The target is flavodoxin from Gammaproteobacteria.

Target sequence: MIYSPSPVVAAKNQWLSSQVDVEFPTAQSLEGRDIYHALSRHTEVSLFQPQACDAPLLQEIYLVDFHRLTVWFALLQATRSSTQHEQERLVEFFTQIIYSPPCQLFLGFHLGEPVAAGMVTEHEHMVLLSDLVVKPNPLFDTREAFAQALYAKWQAITASDATPYIEL

Starting minibinder sequence: SEEAIKEAVRLVEIMADALEEIEEAKEEYKNGEISLSIYKLELKHNRNAFRKALQMLYNLIEANPEDSPDLSVLREAAQQLKGKL

In silico complex, binder last:
């Protein structure tokens, strides 16, 4: 049975937006959230069709489970904007994240340098690959190529039968 | 409840990890492994993660008075960690 992706998209957006729902949020982090929403306004979600992926590539993808890796995740996400001001505000926003279900953050590395980032959200038998960022690197040509490796890594860790979707 | 206690443990672990990563960032900066700007960003993020987890723990305790004996132990652990920040 194929479900509408609306619930898993909503779960991801609510989780991310709520990271600044604290007693005293900084104005910079709230501005960063607004910039994130503006940059994401025209994204589209579609069914993800997994493809075979080289096993060595999975060794280059890491779950963000240390606060330090959240800083690198935030820096990669900031490259979605070309202006320094927006980049700084996006960093303020993404560094408000403390990891928790249902969203997991991942980084792709090349020779010890973070070159790709993405999120995986599992909700109600669906999984969403989202917030995909790829810097120029020799391992992942496109966000779609990174998404294939990311999904394979997530499957290796989780072994879920959820229906996969991708937000680009 | 069991869910509240598990969440409280998770929050205290986030706080402890933040303190450890502050010390690691200090060593990395001292050793020339990271720039001053990255060091400052790591300090800022870890202090924020600590404060956010602490606030969430206090809110969780307030919302779960029937779990008070178990949550009191975790509250005390968090207070000890706060003293190290």
């Amino acid at each position: 049975m194929i479900y509408s992706p609306s619930p898993v998209v909503a779960a991801k957006n609510q989780w991310l937006s709520s990271q600044v729902d604290v007693e005293f949020p900084t104005a910079q982090s709230l501005e960063g959230r607004d910039i994130y929403h503006a940059l994401s306004r025209h994204t589209e979600v579609s069914l993800f069709q997994p493809q075979a992926c080289d096993a060595p590539l999975l060794q280059e993808i890491y779950l963000v489970d240390f606060h330090r890796l959240t800083v690198w995740f935030a820096l990669l996400q900031a490259t979605r904007s070309s202006t320094q001001h927006e980049q700084e505000r996006l960093v303020e926003f993404f560094t408000q994240i403390i990891y928790s279900p249902p969203c997991q953050l991942f980084l792709g590395f090349h020779l010890g340098e973070p070159v790709a980032a993405g999120m995986v959200t599992e909700h109600e038998h669906m999984v969403l690959l989202s917030d995909l960022v790829v810097k120029p690197n020799p391992l992942f040509d496109t966000r779609e190529a990174f998404a294939q490796a990311l999904y394979a890594k997530w499957q290796a860790i989780t072994a879920s039968d959820a229906t996969p979707y991708i937000e680009l | 409840s069991e869910e509240a206690i598990k969440e409280a443990v998770r929050l205290v672990e986030i706080m402890a990890d933040a303190l450890e990563e502050i010390e690691e960032a200090k060593e990395e900066y001292k050793n020339g492994e990271i720039s001053l700007s990255i060091y400052k960003l790591e300090l800022k993020h870890n202090r924020n993660a600590f404060r956010k987890a602490l606030q969430m723990l206090y809110n969780l305790i307030e919302a779960n008075p029937e779990d008070s004996p178990d949550l009191s132990v975790l509250r005390e652990a968090a207070q000890q960690l706060k003293g190290k920040l």

All structures and binding effects here were computed rather than measured, and it would take experiments to confirm them.

## Candidate 1: Ala18His and Asn48His

Given Ala18His and Asn48His, the model expected much weaker binding than for the starting design, which remained the parent. On the binder's second helix, His48 kept asparagine's hydrogen bond to the target's Gln96 and added packing against it. On the first helix, Ala18 had grazed the target's His67, but His18 found no steady partner, and the binder's Ile14 and Glu21 lost contact with the target's His67 and Phe66, respectively. A bulky ring at position 18 may have unsettled its neighbors.

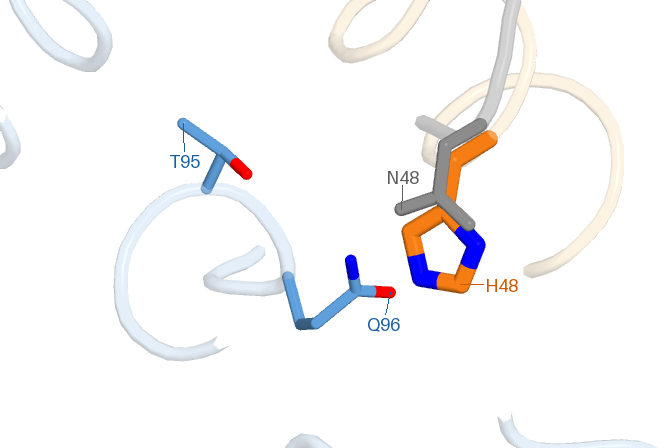
Asn48His beside the target's Thr95 and Gln96, with the old side chain in gray, the new one in orange and target residues in blue. The close-ups each come from a single predicted structure, whose polar contacts are dashed; a bond that most other predictions lack is treated as absent in the text.

## Candidate 2: Arg10Tyr and Glu21Lys

Once Arg10Tyr and Glu21Lys were made, the binder was predicted to grip more loosely than the parent, and both were dropped. Tyr10 preserved a hydrogen bond to the backbone of the target's Tyr99. Lys21 still lay against the target's Phe66 and His67, but lost glutamate's hydrogen bonds to the His67 and Arg68 backbone. A carboxylate can accept hydrogen bonds from backbone amides and lysine cannot, which plausibly contributed.

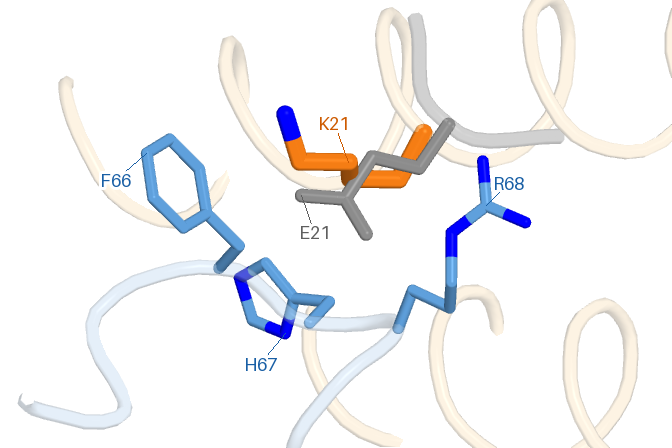
Glu21Lys beside the target's Phe66, His67 and Arg68.

## Candidate 3: Arg10Tyr and Lys52Tyr

Pairing Arg10Tyr with Lys52Tyr marked a large predicted regression, so the parent stayed. Lys52, on the second helix, had hydrogen-bonded to the target's Gln19 and Gln96 while resting against Val22 and Ile98. A rigid tyrosine might struggle to do both jobs, but the model could not place this candidate reliably, leaving its contacts unknown.

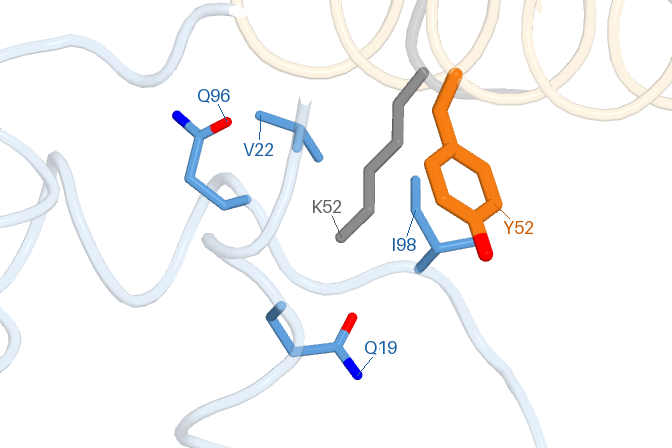
Lys52Tyr with the target's Gln19, Val22, Gln96 and Ile98.

## Candidate 4: Lys6Glu and Leu41Arg

The Lys6Glu and Leu41Arg variant was predicted to bind less strongly and was set aside. Position 6 made no lasting target contact in either form. On the second helix, Leu41 had nestled against the target's Val71 and Val91, whereas Arg41 met Val71 and Leu75, and the binder's Glu42 lost touch with Val71. Putting a charge on this hydrophobic patch was the likelier cost.

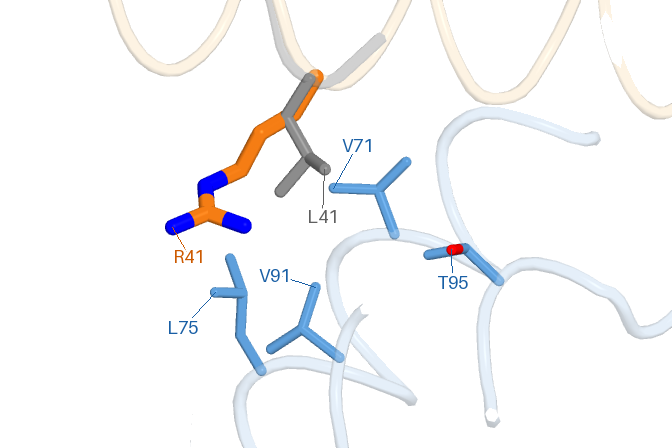
Leu41Arg among the target's Val71, Leu75, Val91 and Thr95.

## Candidate 5: Ala18Thr and Glu21Gln

The computed effect of Ala18Thr with Glu21Gln was roughly neutral, and neither was kept. Thr18 packed against the target's His67, while Gln21 lay against Phe66 and Arg68 without glutamate's hydrogen bonds to the target backbone. The binder's Ile14 and Asn48 also lost hydrogen bonds, but its Glu42 gained a salt bridge to the target's Arg68. Gains and losses may have canceled.

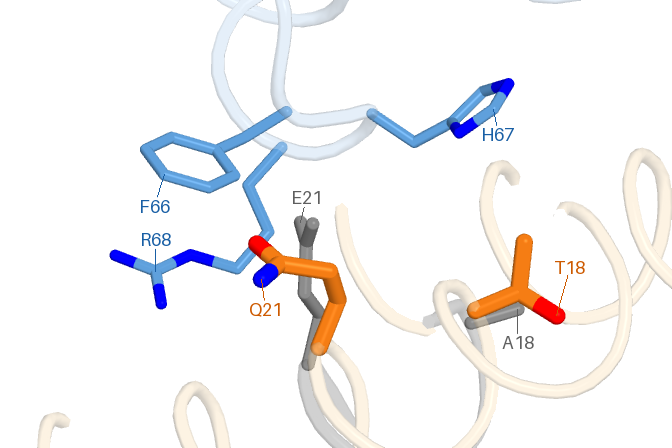
Glu21Gln and Ala18Thr near the target's Phe66, His67 and Arg68.

## Candidate 6: Ile14Lys and Ala18Thr

The form carrying Ile14Lys and Ala18Thr performed far worse than the parent in the model and was discarded. Ile14 had held the target's His67 through packing and a hydrogen bond from its own backbone. Lys14 instead reached the target's Ile98 and the Tyr99 backbone, where the binder's Arg10 lost its hydrogen bond. Thr18 again touched His67, as it had in a neutral pairing, so suspicion fell mainly on the lysine.

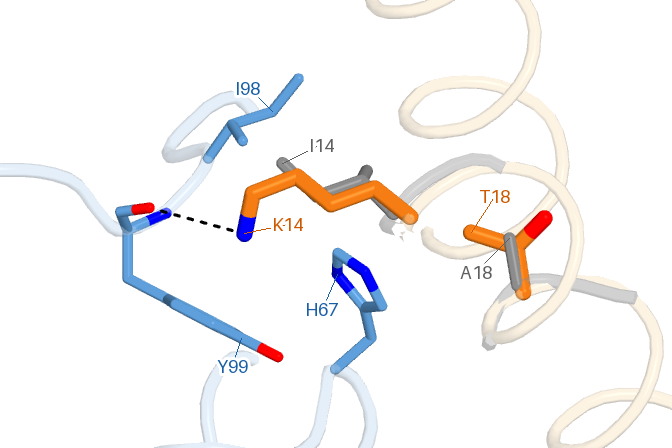
Ile14Lys and Ala18Thr with the target's His67, Ile98 and Tyr99.

## Candidate 7: Glu21Leu and Gln55Glu

Given Glu21Leu and Gln55Glu, the model expected improved binding, and this candidate became the parent. Leu21 leaned on the target's His67 and Arg68 but gave up the hydrogen bonds to their backbone. On the second helix, Gln55 had only brushed the target's Glu23, whereas Glu55 packed against Val22 and Glu23 and hydrogen-bonded to the Glu23 backbone. That foothold may have outweighed both the lost bonds and the closeness of two negative charges.

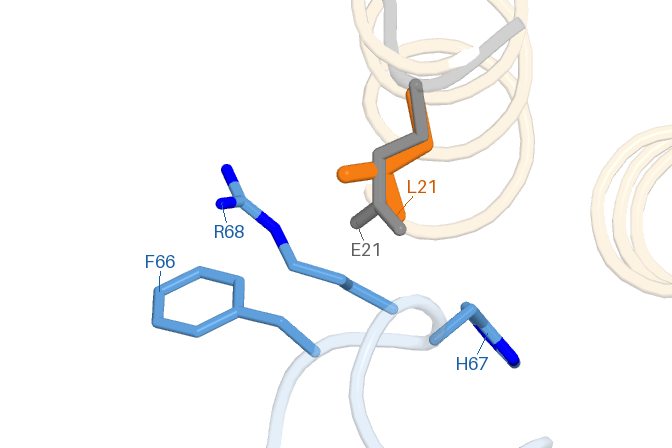
Glu21Leu beside the target's Phe66, His67 and Arg68.

## Candidate 8: Ile14Leu and Leu21Glu

Once Ile14Leu and Leu21Glu were made, the binder was predicted to grip more tightly than the parent. Restoring Glu21 recovered the hydrogen bonds to the backbone of the target's His67 and Arg68. Leu14, which branches farther from the backbone than isoleucine, spread across the target's His67, Ile98 and Tyr99, and its backbone bonded to His67. Either substitution could have helped. The new parent differed from the start by Ile14Leu and Gln55Glu.

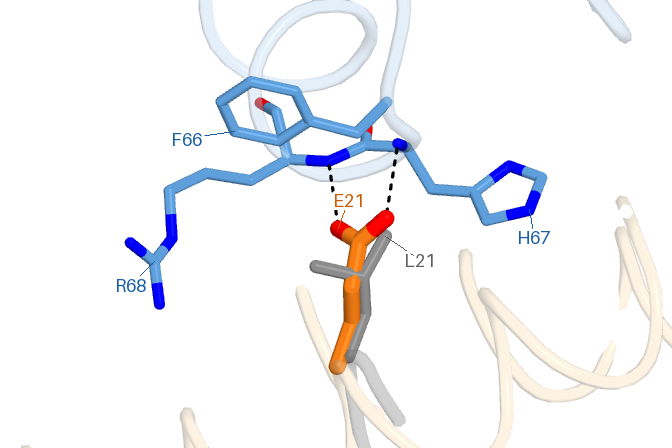
Leu21Glu beside the target's Phe66, His67 and Arg68.

## Candidate 9: Ile5Val and Ser37Tyr

The Ile5Val and Ser37Tyr variant was expected to bind about as strongly as the parent, which was retained. Position 5 had no steady target contact before or after, and Tyr37 merely skimmed the target's Leu75. Although the binder's Ile38 picked up the target's Trp72, both substitutions seemed too peripheral to matter.

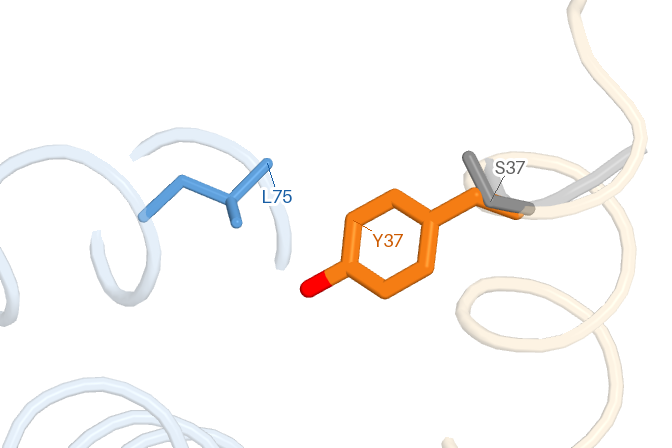
Ser37Tyr near the target's Leu75.

## Candidate 10: Ala49Val and Phe50Val

Ala49Val together with Phe50Val registered as a predicted improvement, and both were carried forward. Ala49, on the second helix, had touched only the target's His67, while Val49 also reached Ile98, perhaps filling a small hydrophobic gap. The binder's Ile38 gained the target's Trp72, although its Leu41 and His45 each gave up some contact. Position 50 had no steady target partner in either form, but an indirect contribution could not be excluded.

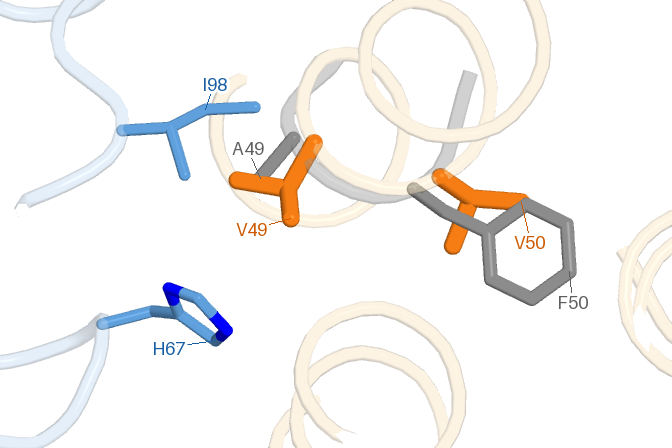
Ala49Val and Phe50Val with the target's His67 and Ile98.

## Candidate 11: Ala25Met and Lys52Phe

The modeled effect of Ala25Met with Lys52Phe was strongly detrimental, so the parent stood. Met25 added packing against the target's Arg68. Phe52, however, kept only the target's Ile98, losing Val22 and lysine's hydrogen bonds to Gln19 and Gln96. The binder's Asn48 also let go of Gln96. Both aromatic replacements of Lys52 had now accompanied large setbacks, suggesting that this site favored a flexible chain with a hydrogen-donating tip.

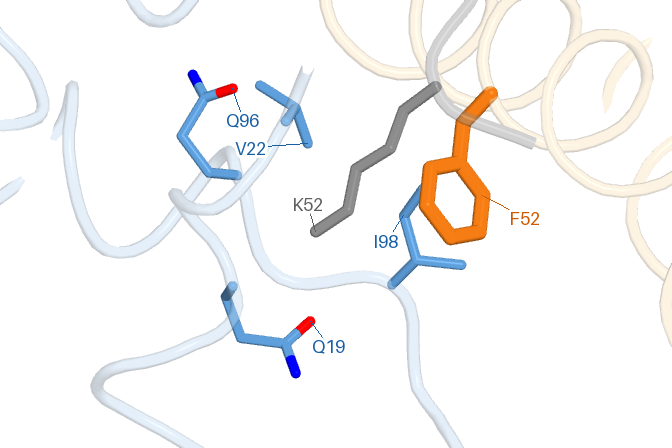
Lys52Phe with the target's Gln19, Val22, Gln96 and Ile98.

## Candidate 12: Asp17Glu and Glu21Ala

The form with Asp17Glu and Glu21Ala fared far worse than the parent in the prediction and was dropped. Position 17 stayed at the fringe of the interface. Ala21 touched the target's Arg68 but could not reproduce glutamate's hydrogen bonds, and it lost Phe66 and His67. The binder's Leu14 and Val49 both lost the target's Ile98, hinting that the disturbance spread along the interface.

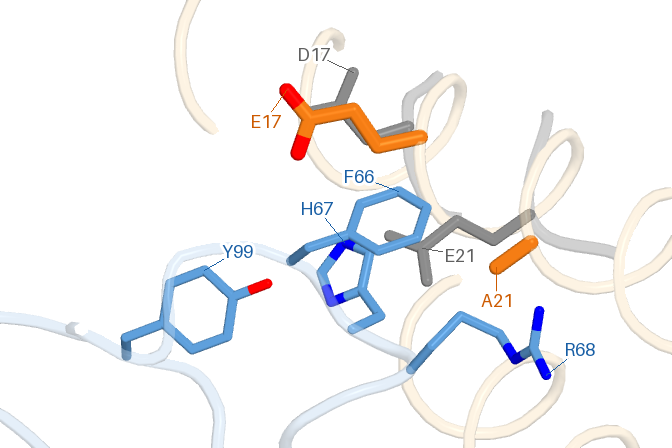
Glu21Ala and Asp17Glu near the target's Phe66, His67, Arg68 and Tyr99.

## Candidate 13: Ile38Tyr and Glu42Asp

Given Ile38Tyr and Glu42Asp, the model expected essentially unaltered binding, and the parent was kept. Tyr38 extended isoleucine's contact with the target's Trp72 to include Arg68 and Val71. The shorter Asp42 preserved the salt bridge to the target's Arg68 but no longer packed against it, so one position may have made up for the other.

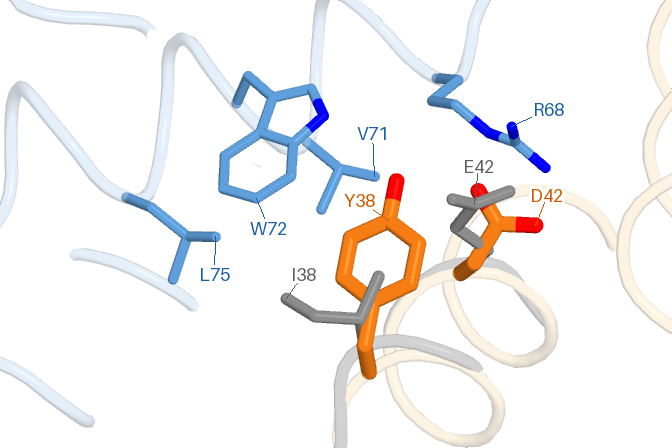
Ile38Tyr and Glu42Asp with the target's Arg68, Val71, Trp72 and Leu75.

## Candidate 14: His45Leu and Glu55His

With His45Leu and Glu55His in place, the predicted grip was much looser than the parent's, and neither was adopted. Leu45 sat among the same target residues as histidine (His67, Thr70, Val71 and Thr95) but could not hydrogen-bond to the Thr95 backbone. His55 still touched the target's Glu23, yet lost Val22 and the bond to the Glu23 backbone. Packing alone was apparently a poor replacement for these bonds, even with the like-charge pairing removed.

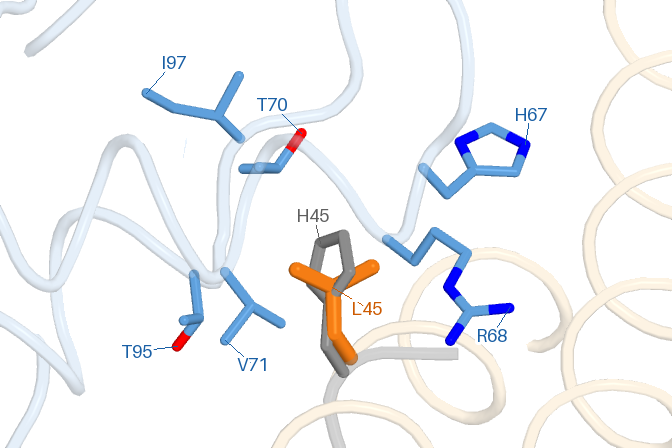
His45Leu among the target's His67, Arg68, Thr70, Val71, Thr95 and Ile97.

## Candidate 15: Leu14Phe and Ala18Ser

The Leu14Phe and Ala18Ser variant was computed to bind about as strongly as the parent and did not replace it. Phe14 covered the target's His67, Ile98 and Tyr99 as leucine had, though its backbone no longer bonded to His67. Ser18, like alanine, hardly reached that histidine. A larger hydrophobic residue thus seemed acceptable at position 14.

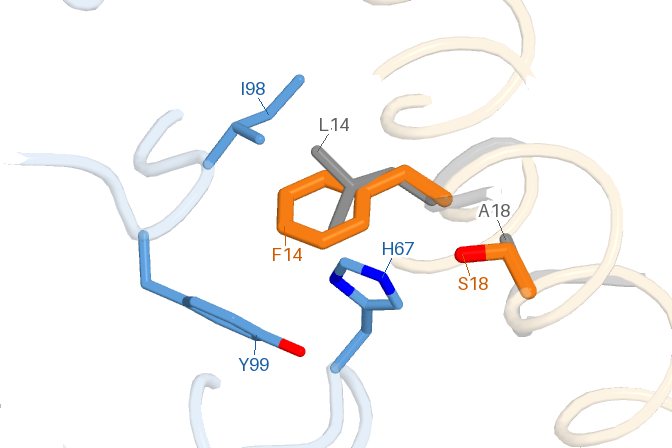
Leu14Phe and Ala18Ser with the target's His67, Ile98 and Tyr99.

## Candidate 16: Glu21Leu and Glu28Gln

Glu21Leu combined with Glu28Gln amounted to a steep predicted regression, leaving the parent in place. Leu21 again forfeited the hydrogen bonds to the target backbone, and neutral Gln28 lost the salt bridge to the target's Arg68. The binder's Leu14 also came away from the target's His67 and Ile98. This suggested that candidate 7 had improved despite Leu21, although the parents differed and neither candidate tested it alone.

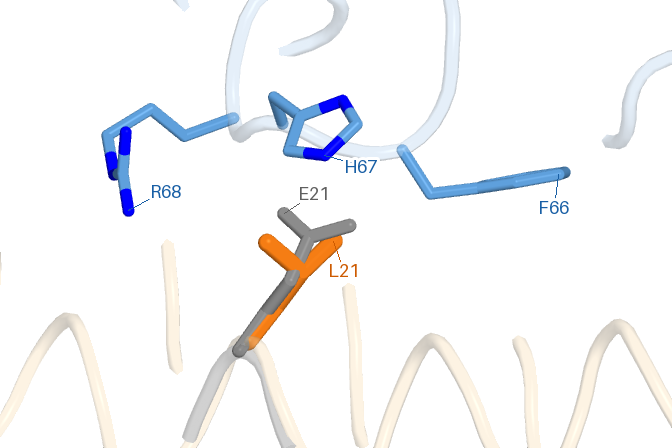
Glu21Leu with the target's Phe66, His67 and Arg68.

## Candidate 17: Leu14Asn and Val49Trp

The predicted effect of Leu14Asn with Val49Trp was sharply unfavorable, and both were discarded. Asn14 kept the bond from its backbone to the target's His67 but lost all of leucine's packing. Trp49 spanned the target's His67, Ile98 and Tyr99, while the binder's Asn48 lost its bond to Gln96. A large ring from the second helix apparently could not stand in for leucine on the first, and may have added strain.

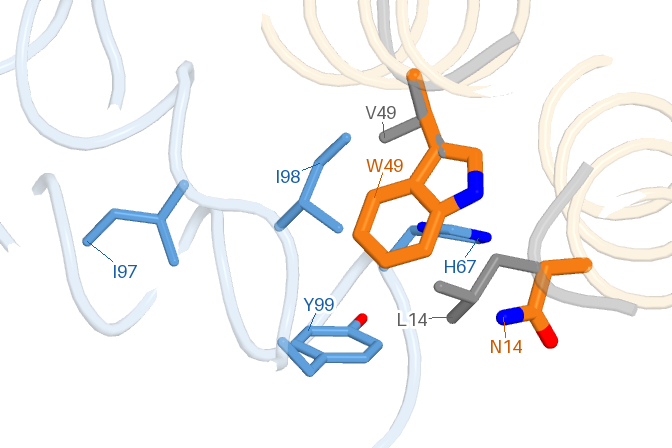
Val49Trp and Leu14Asn near the target's His67, Ile97, Ile98 and Tyr99.

## Candidate 18: Arg10His and Glu28Asp

The Arg10His and Glu28Asp form performed on a par with the parent in the model and was not taken up. Asp28 maintained the salt bridge to the target's Arg68, suggesting that charge mattered more than length. His10 lost arginine's hydrogen bond to the backbone of the target's Tyr99 at little apparent cost.

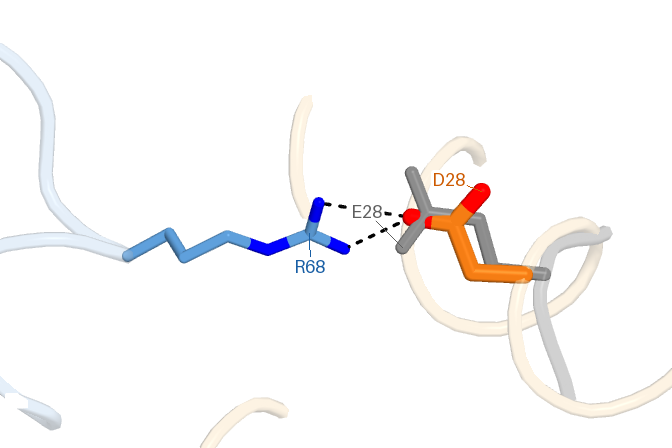
Glu28Asp beside the target's Arg68.

## The final design and what the target wants

The best design was candidate 10, which carried Ile14Leu, Ala49Val, Phe50Val and Gln55Glu. It was predicted to bind far better than the start, with a confidently modeled interface.

Final sequence: SEEAIKEAVRLVELMADALEEIEEAKEEYKNGEISLSIYKLELKHNRNVVRKALEMLYNLIEANPEDSPDLSVLREAAQQLKGKL

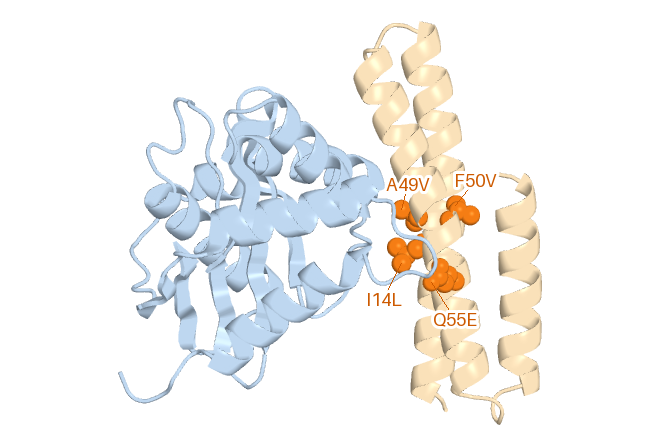
The final complex, with the target in pale blue, the binder in pale orange and side chains that differ from the start as orange spheres.

Because substitutions came in pairs, preferences at single positions are inferences. The predictions favored hydrophobic cover for the target's His67, Ile98 and Tyr99, supplied by leucine at binder position 14 (phenylalanine was tolerated) and valine at 49, with a small residue at 18. They also favored nonpolar contact with the target's Val71, Trp72 and Leu75 from the binder's Ile38 and Leu41.

Around that packing, the predictions favored side chains that hydrogen-bond to the target's backbone: glutamate at binder positions 21 and 55, histidine at 45 and lysine at 52. Either glutamate or aspartate at 28 and 42 could pair with the target's Arg68. The binder's Lys44 and Asn48 added polar links to the target's Glu92 and Gln96, respectively.

The computed setbacks argued against lysine or asparagine at binder position 14, histidine at 18, arginine at 41, tryptophan at 49 and aromatics at 52. Giving up the hydrogen bonds at 45 and 55 also looked costly. Replacing Glu21 usually accompanied weaker predicted binding, and both exceptions came with new contacts elsewhere.